# Minibinder variants against a bacterial helix-turn-helix protein

The target is a helix-turn-helix domain-containing protein from bacteria.

Target sequence: MPTSIITTDDLREFKMELLDDIKKLLTNQSKGKLKKYLKSSEVMDLLQVSPGTLQNLRINGTLPYTKVGGIIYYDTEEIQKVMEANRVQHGLNS

Starting binder: PSWAEAVARLPEAIQDDVKEIAMRVMDELQARRIERGKPLYSPEEVDAAFIAMVPSVAGASSRDEIYRRIRRFLKRLLGDDLPD

Folding the sequences together gives this model.
């Protein structure tokens, strides 16, 4: 016989804390740590592009992506390829 | 204001959803443009529409509501004959 009872409120509080912790982990991994995938805002910062330009890259197939639960993720290796292809070489930077 | 600055004014709880759903809705709009043989919206048109749309989603409380508000706003702003 259990000596204490877990209430519905206890379960809800635990769920909210767990979801918050998971969300923090995913966010930290997407902020430039070693990550396989990035979110849209991180990609825009990395590529220095607007949302409209990022969308165009997705539509024309230049930038592969994956949808999970309505969230779009981008493969870091493919992002790096796009960065290298867009790298401008001037020979004099200052 | 930039897209990032406009979204930052929204409640934190919906910011990520707004960012991702806006991209999805615009992808759907552009796909229908392709189906109809119409030119895609330019990145500049997309950016202007996204920034202008942010106030319309401020009161949304669910992902479905965000989706519907964004879709309705973008259809009205861009003048596209999208089905409801």
């Amino acid at each position: 016989m259990p000596t204490s009872i877990i209430t519905t409120d206890d379960l809800r509080e635990f769920k909210m804390e767990l979801l918050d912790d998971i969300k923090k982990l995913l966010t930290n991994q997407s902020k430039g740590k070693l990550k396989k995938y990035l979110k849209s805002s991180e990609v825009m910062d990395l590529l220095q592009v607007s949302p409209g330009t990022l969308q165009n890259l997705r539509i024309n197939g230049t930038l592969p992506y994956t949808k999970v639960g309505g969230i779009i993720y981008y493969d870091t290796e493919e992002i790096q390829k796009v960065m290298e292809a867009n790298r401008v070489q001037h020979g004099l930077n200052s | 204001p930039s897209w990032a600055e406009a979204v930052a004014r929204l409640p934190e709880a919906i910011q990520d959803d707004v960012k991702e759903i806006a991209m999805r809705v615009m992808d759907e709009l552009q796909a229908r443009r392709i189906e109809r043989g119409k030119p895609l919206y330019s990145p500049e048109e997309v950016d202007a529409a996204f920034i202008a749309m942010v106030p319309s989603v401020a009161g949304a409380s669910s992902r479905d509501e965000i989706y519907r508000r964004i879709r309705r706003f973008l259809k009205r702003l861009l003048g596209d004959d999208l089905p409801d």

All structures here, and all judgments of whether binding rises, falls or holds, are computed rather than measured.

## Design 1

True or false: D47L is predicted to outperform its parent, the best design so far (here, the starting binder).

Result: False, it is predicted to underperform. Asp47, on binder helix 3, hydrogen-bonds to target Ser50 and the backbone of Gly52. Leucine's side chain cannot make these bonds, which may be why no reliable bound structure emerges.

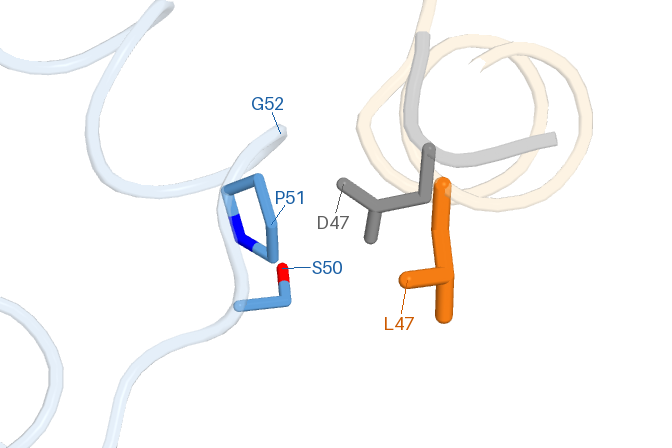
D47L, with the old side chain in gray, the new one in orange, and target Ser50, Pro51 and Gly52 in blue. Each close-up shows one of several predicted models, with close polar atoms joined by dashes; the text follows the consensus of the predictions, so the two can differ.

## Design 2

I'm deciding whether to order P43D/D47E. Is it expected to bind better or worse than the parent?

Result: Worse; predicted binding drops. In the parent, helix 3's Pro43 rests against target Gly52 and Thr53, while the variant cannot be placed with confidence. Losing the proline, lengthening the acid at binder position 47, or both could be responsible.

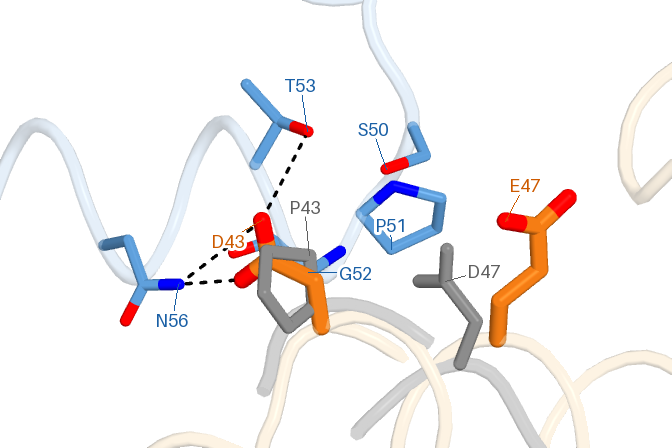
P43D/D47E near target Ser50, Gly52 and Thr53.

## Design 3

Is predicted binding enhanced by Q30M?

Result: No, it is essentially unaltered, and the parent stays. Gln30, on binder helix 2, hydrogen-bonds to target Gln55 and touches Ile59. Methionine lies against both without the hydrogen bond, suggesting that packing can stand in for it.

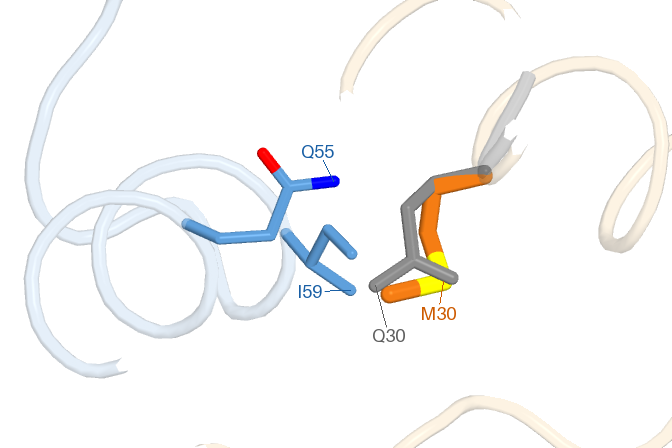
Q30M beside target Gln55 and Ile59, with the old binder overlaid on the new pose.

## Design 4

Where does D47G/F50W land relative to the parent in predicted binding?

Result: Below it. Glycine removes the binder side chain that bonds to target Ser50 and Gly52, while tryptophan enlarges the helix 3 ring that meets target Pro51. The bound arrangement is uncertain, and the two effects cannot be separated.

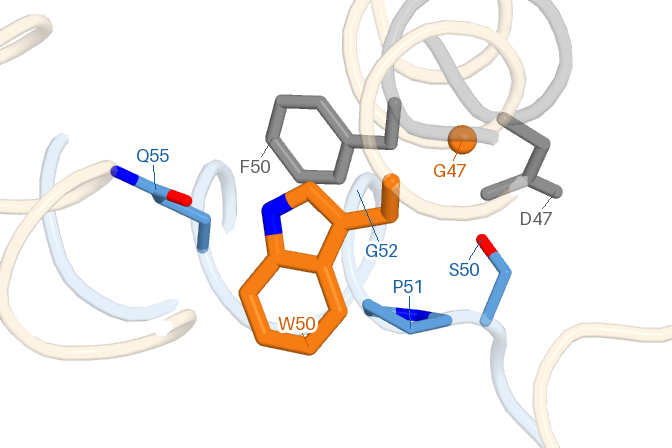
D47G/F50W near target Ser50, Pro51 and Gly52.

## Design 5

True or false: relative to the parent, M26H/F50I is expected to favor binding.

Result: False; predicted binding is about the same, so neither mutation is kept. On binder helix 2, His26 retains the backbone hydrogen bond with target Gln55 but loses methionine's packing there. Binder Ile50 still meets target Pro51, so that contact needs no aromatic ring. Binder Glu20 also gains a hydrogen bond to the backbone of target Ser40.

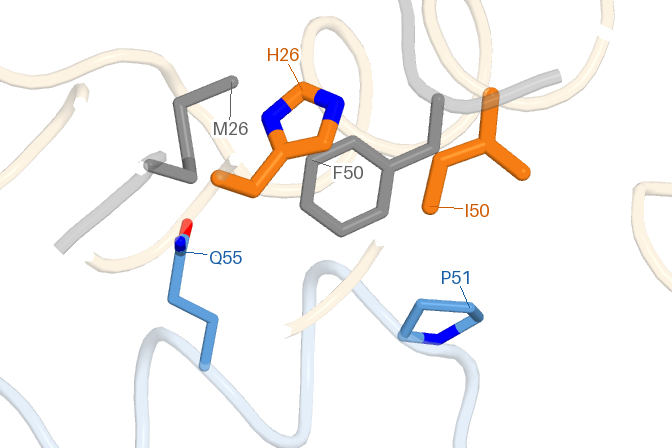
M26H/F50I beside target Pro51 and Gln55.

## Design 6

Is V46L a predicted upgrade over the parent?

Result: Yes, it's a predicted upgrade and becomes the parent. Like valine, leucine at this helix 3 position contacts target Gly52. Binder Lys19 now reaches target Ser41, and binder Met26 reaches target Pro51 and Gly52, although binder Phe50 leaves Pro51. The longer side chain may subtly reseat the binder.

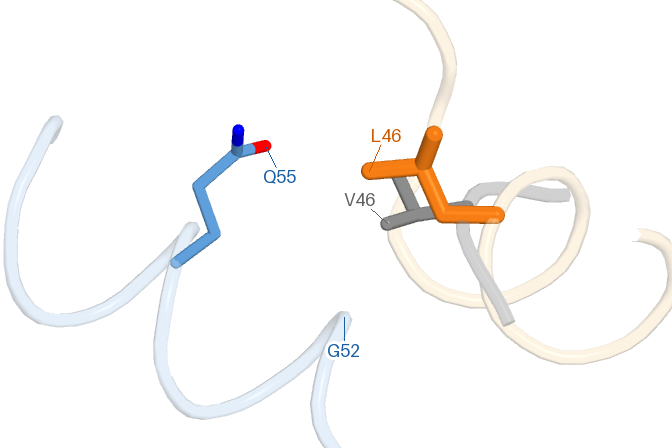
V46L beside target Gly52 and Gln55.

## Design 7

True or false: W3F/F50V is predicted to outperform the parent.

Result: True, by a wide margin, and both mutations carry forward. Phe3, on binder helix 1, keeps tryptophan's contact with target Pro51, and binder Val50 restores the Pro51 contact that Phe50 lacks in the parent. Binder Met26 and Leu46 lose touch with target Gly52. Smaller hydrophobic residues may fit around the proline better, though neither mutation can be credited alone.

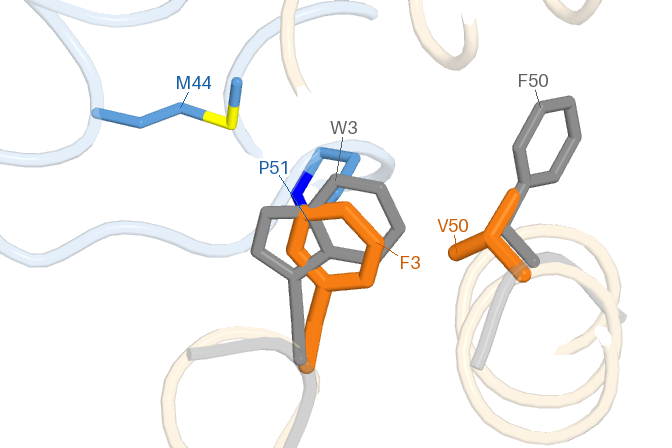
W3F/F50V with target Met44 and Pro51.

## Design 8

Should I expect L46G to bind better or worse than the parent?

Result: Much worse; predicted binding drops sharply. Binder Leu46 only grazes target Gln55, and glycine makes no lasting contact, so the interface explains little. Flexible glycine may instead destabilize helix 3 or leave a gap within the binder.

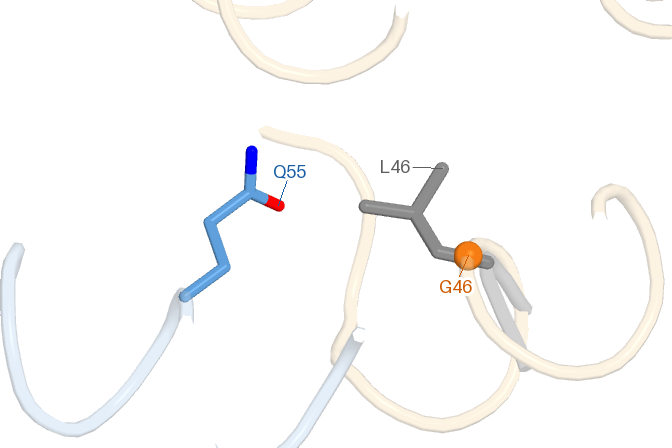
L46G near target Gln55.

## Design 9

Does E20L/P43S enhance modelled binding?

Result: No, it is greatly diminished. Glu20, on binder helix 2, lies against target Lys39 and hydrogen-bonds to Ser41 and the backbones of Ser40 and Ser41. Binder Pro43 sits against target Gly52 and Asn56. The variant has no dependable pose; losing the glutamate's bonds is a plausible cause, but P43S may contribute.

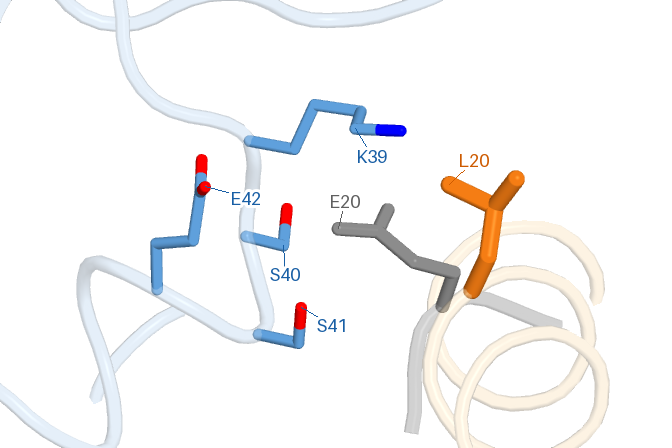
E20L near target Lys39, Ser40 and Ser41.

## Design 10

Where is K19L/E20D predicted to land relative to the parent?

Result: On par, so the parent stays. On binder helix 2, Leu19 gives up lysine's salt bridge to target Asp45 and only brushes Ser41 and Met44. Binder Asp20 trades glutamate's hydrogen bonds for a salt bridge to target Lys39 and contact with Ile71.

Farther along, binder Met23 and Met26 lose interactions around target Gln55, while new ones form, including a salt bridge from binder Asp27 to target Lys67. Gains and losses appear to cancel.

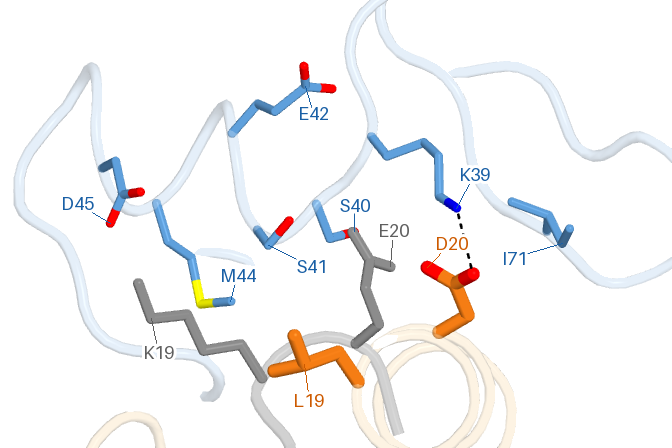
K19L/E20D with target Lys39, Ser41, Met44, Asp45 and Ile71.

## Design 11

True or false: E20R is expected to favor binding relative to the parent.

Result: False; it is expected to disfavor binding strongly. No trustworthy complex emerges. Arginine cannot accept the hydrogen bonds that binder Glu20 receives from target Ser40 and Ser41, and its positive charge is probably unwelcome beside target Lys39.

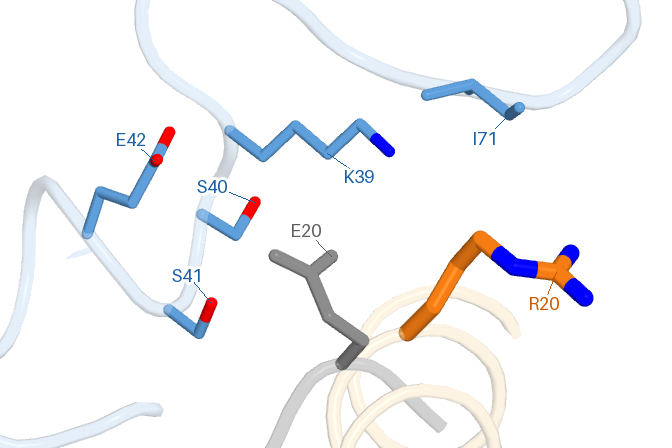
E20R near target Lys39, Ser40 and Ser41.

## Design 12

Is K19Q an upgrade in computed binding?

Result: No, it's a downgrade. Binder Gln19 still touches target Ser41 but loses Met44 and the salt bridge to Asp45. Neighboring binder Glu20 also loses its contact with target Lys39 and its bonds to the target backbone. Lysine may help position Glu20, a role that seems dispensable in the rearranged K19L/E20D interface.

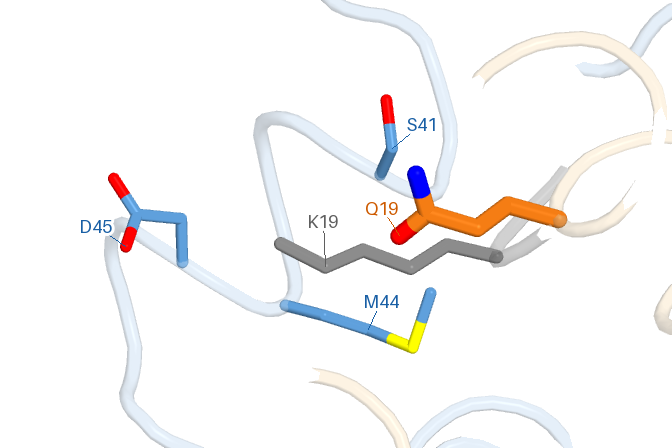
K19Q with target Ser41, Met44 and Asp45.

## Design 13

True or false: K19R/M23F is predicted to outperform the parent.

Result: False, it is predicted to fall far short. Despite keeping the charge, binder Arg19 loses target Asp45 and Met44 and merely skims Ser41. On helix 2, Phe23 keeps methionine's contacts with target Ser40, Met44, Pro51 and Leu54 but loses Gln55. Binder Glu20's bonds to the target backbone also disappear. Either mutation could be responsible.

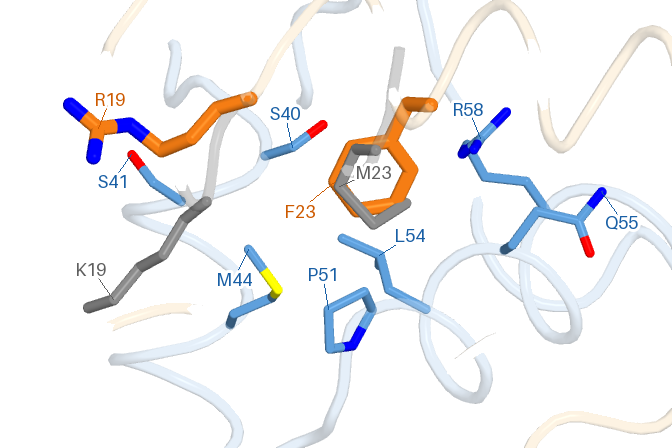
K19R/M23F with target Ser41, Met44, Pro51, Leu54 and Gln55.

## Design 14

If I order M23D/P43H, should I expect better or worse binding than the parent's?

Result: Far worse; predicted binding falls steeply. Binder Asp23 hydrogen-bonds to target Ser40 and Tyr74 and pairs with Arg58, but abandons Pro51, Leu54 and Gln55. Binder His43 keeps target Gly52 but loses Asn56, and backbone hydrogen bonds involving binder Glu20 and Met26 vanish. The new polar contacts may not repay the lost hydrophobic packing, although P43H could share the blame.

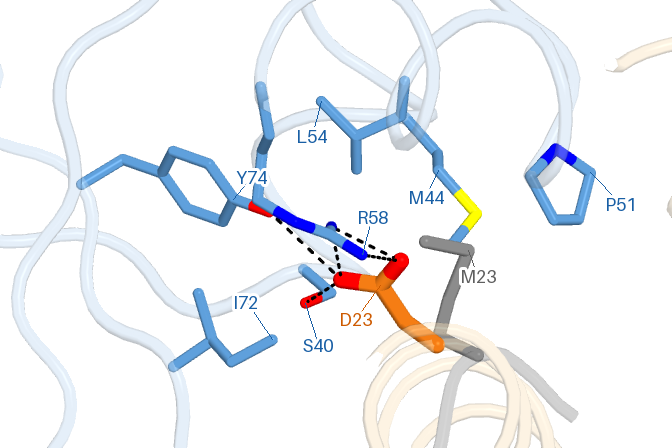
M23D with target Ser40, Pro51, Leu54, Arg58 and Tyr74.

## Design 15

Is predicted binding enhanced by M23F alone?

Result: No, it is sharply diminished. Binder Phe23 again misses target Gln55. Binder Lys19 loses its salt bridge to target Asp45, and binder Glu20 its bond to the backbone of target Ser40. A rigid ring seems to disturb its neighbors where flexible methionine fits, and it causes a large predicted loss even without K19R.

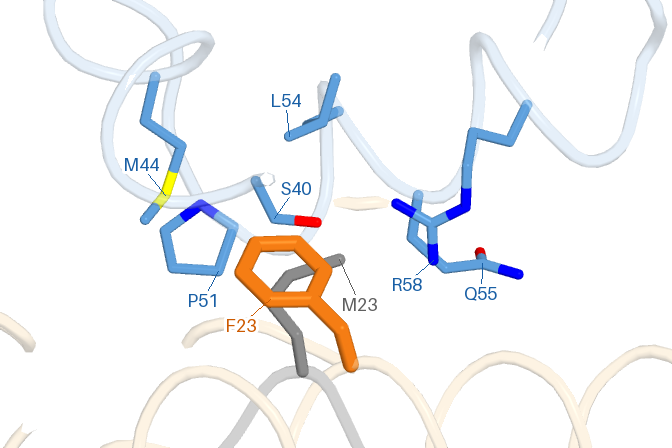
M23F with target Ser40, Met44, Pro51, Leu54 and Gln55.

## Design 16

Where does D27N/L40E land against the parent in modelled binding?

Result: Far below it. On binder helix 2, Asn27 still hydrogen-bonds to target Gln55 and adds contact with Ile72, but aspartate's salt bridge to target Arg58 becomes a hydrogen bond. In the binder's loop, Glu40 hardly reaches target Ile59, which leucine rests against. Binder Met23 also loses target Met44. Both the lost charge pair and the lost hydrophobic contacts may matter.

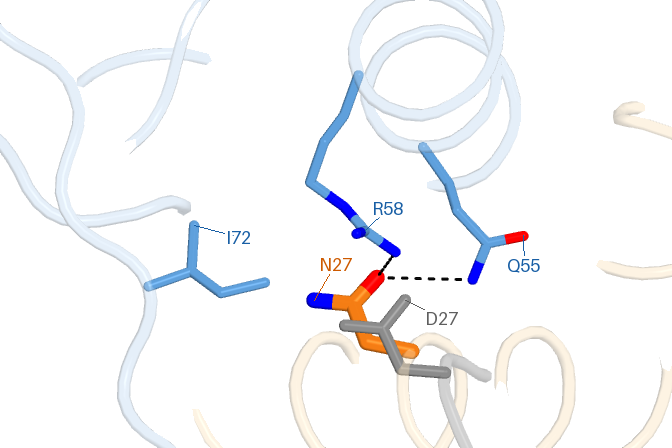
D27N beside target Gln55, Arg58 and Ile72.

## Design 17

True or false: relative to the parent, Q15R/R32H is predicted to favor binding.

Result: True, and it becomes the parent. Neither position on binder helix 2 makes sustained contact with the target before or after, so the contacts do not explain the gain.

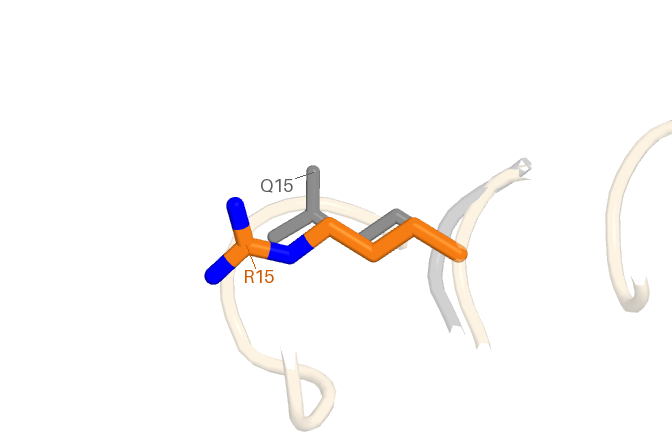
Q15R, with no target residue close enough to be drawn.

## Design 18

Is F3L a predicted upgrade over the parent?

Result: No, it's a large predicted downgrade. Binder Leu3 still meets target Pro51, and binder Asp16 picks up target Ser41, but binder Val50 loses Pro51. An aromatic ring at binder position 3 may organize the packing around that proline in a way leucine cannot.

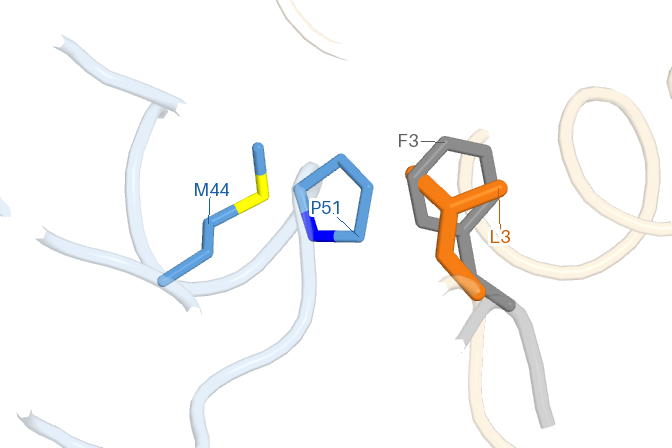
F3L with target Met44 and Pro51.

## Which design ranks highest?

Design 17, carrying W3F/Q15R/R32H/V46L/F50V, is predicted to bind far better than the starting binder, and its interface is modelled with confidence.

Final sequence: PSFAEAVARLPEAIRDDVKEIAMRVMDELQAHRIERGKPLYSPEELDAAVIAMVPSVAGASSRDEIYRRIRRFLKRLLGDDLPD

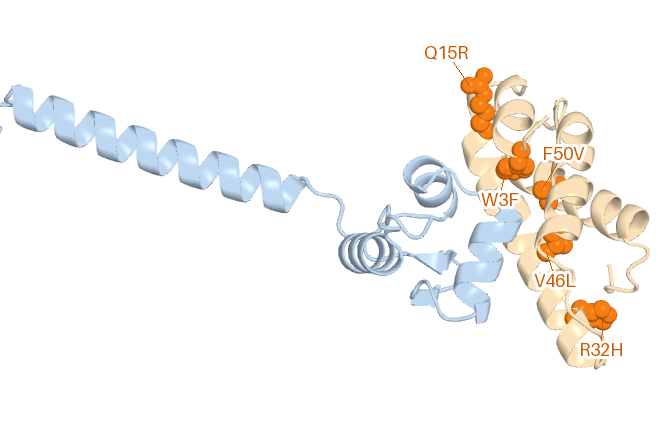
The final complex, with the target in pale blue, the binder in pale orange and the side chains that differ from the start as orange spheres.

## What does this target want from a binder?

The predictions favor well-fitted hydrophobic residues around target Pro51: on the binder, aromatic Phe3 paired with small Val50, and flexible Met23. Leucine is favored over valine or glycine at binder position 46, despite little direct contact.

Around that center, they favor acids at binder position 20 (facing target Lys39 to Ser41), position 47 (aspartate, facing target Ser50 and Gly52) and probably position 27 (facing target Gln55 and Arg58). Binder Lys19 pairs with target Asp45 and is preferred alongside Glu20. Binder Leu40, against target Ile59, and binder Pro43, against target Gly52 and Asn56, look worth keeping, though neither is varied alone. Binder positions 26 and 30 appear more tolerant, and Q15R/R32H is favored as a pair.

The predictions argue against a positive charge at binder position 20, phenylalanine or probably aspartate at 23, leucine at 3 or 47, and glycine at 46.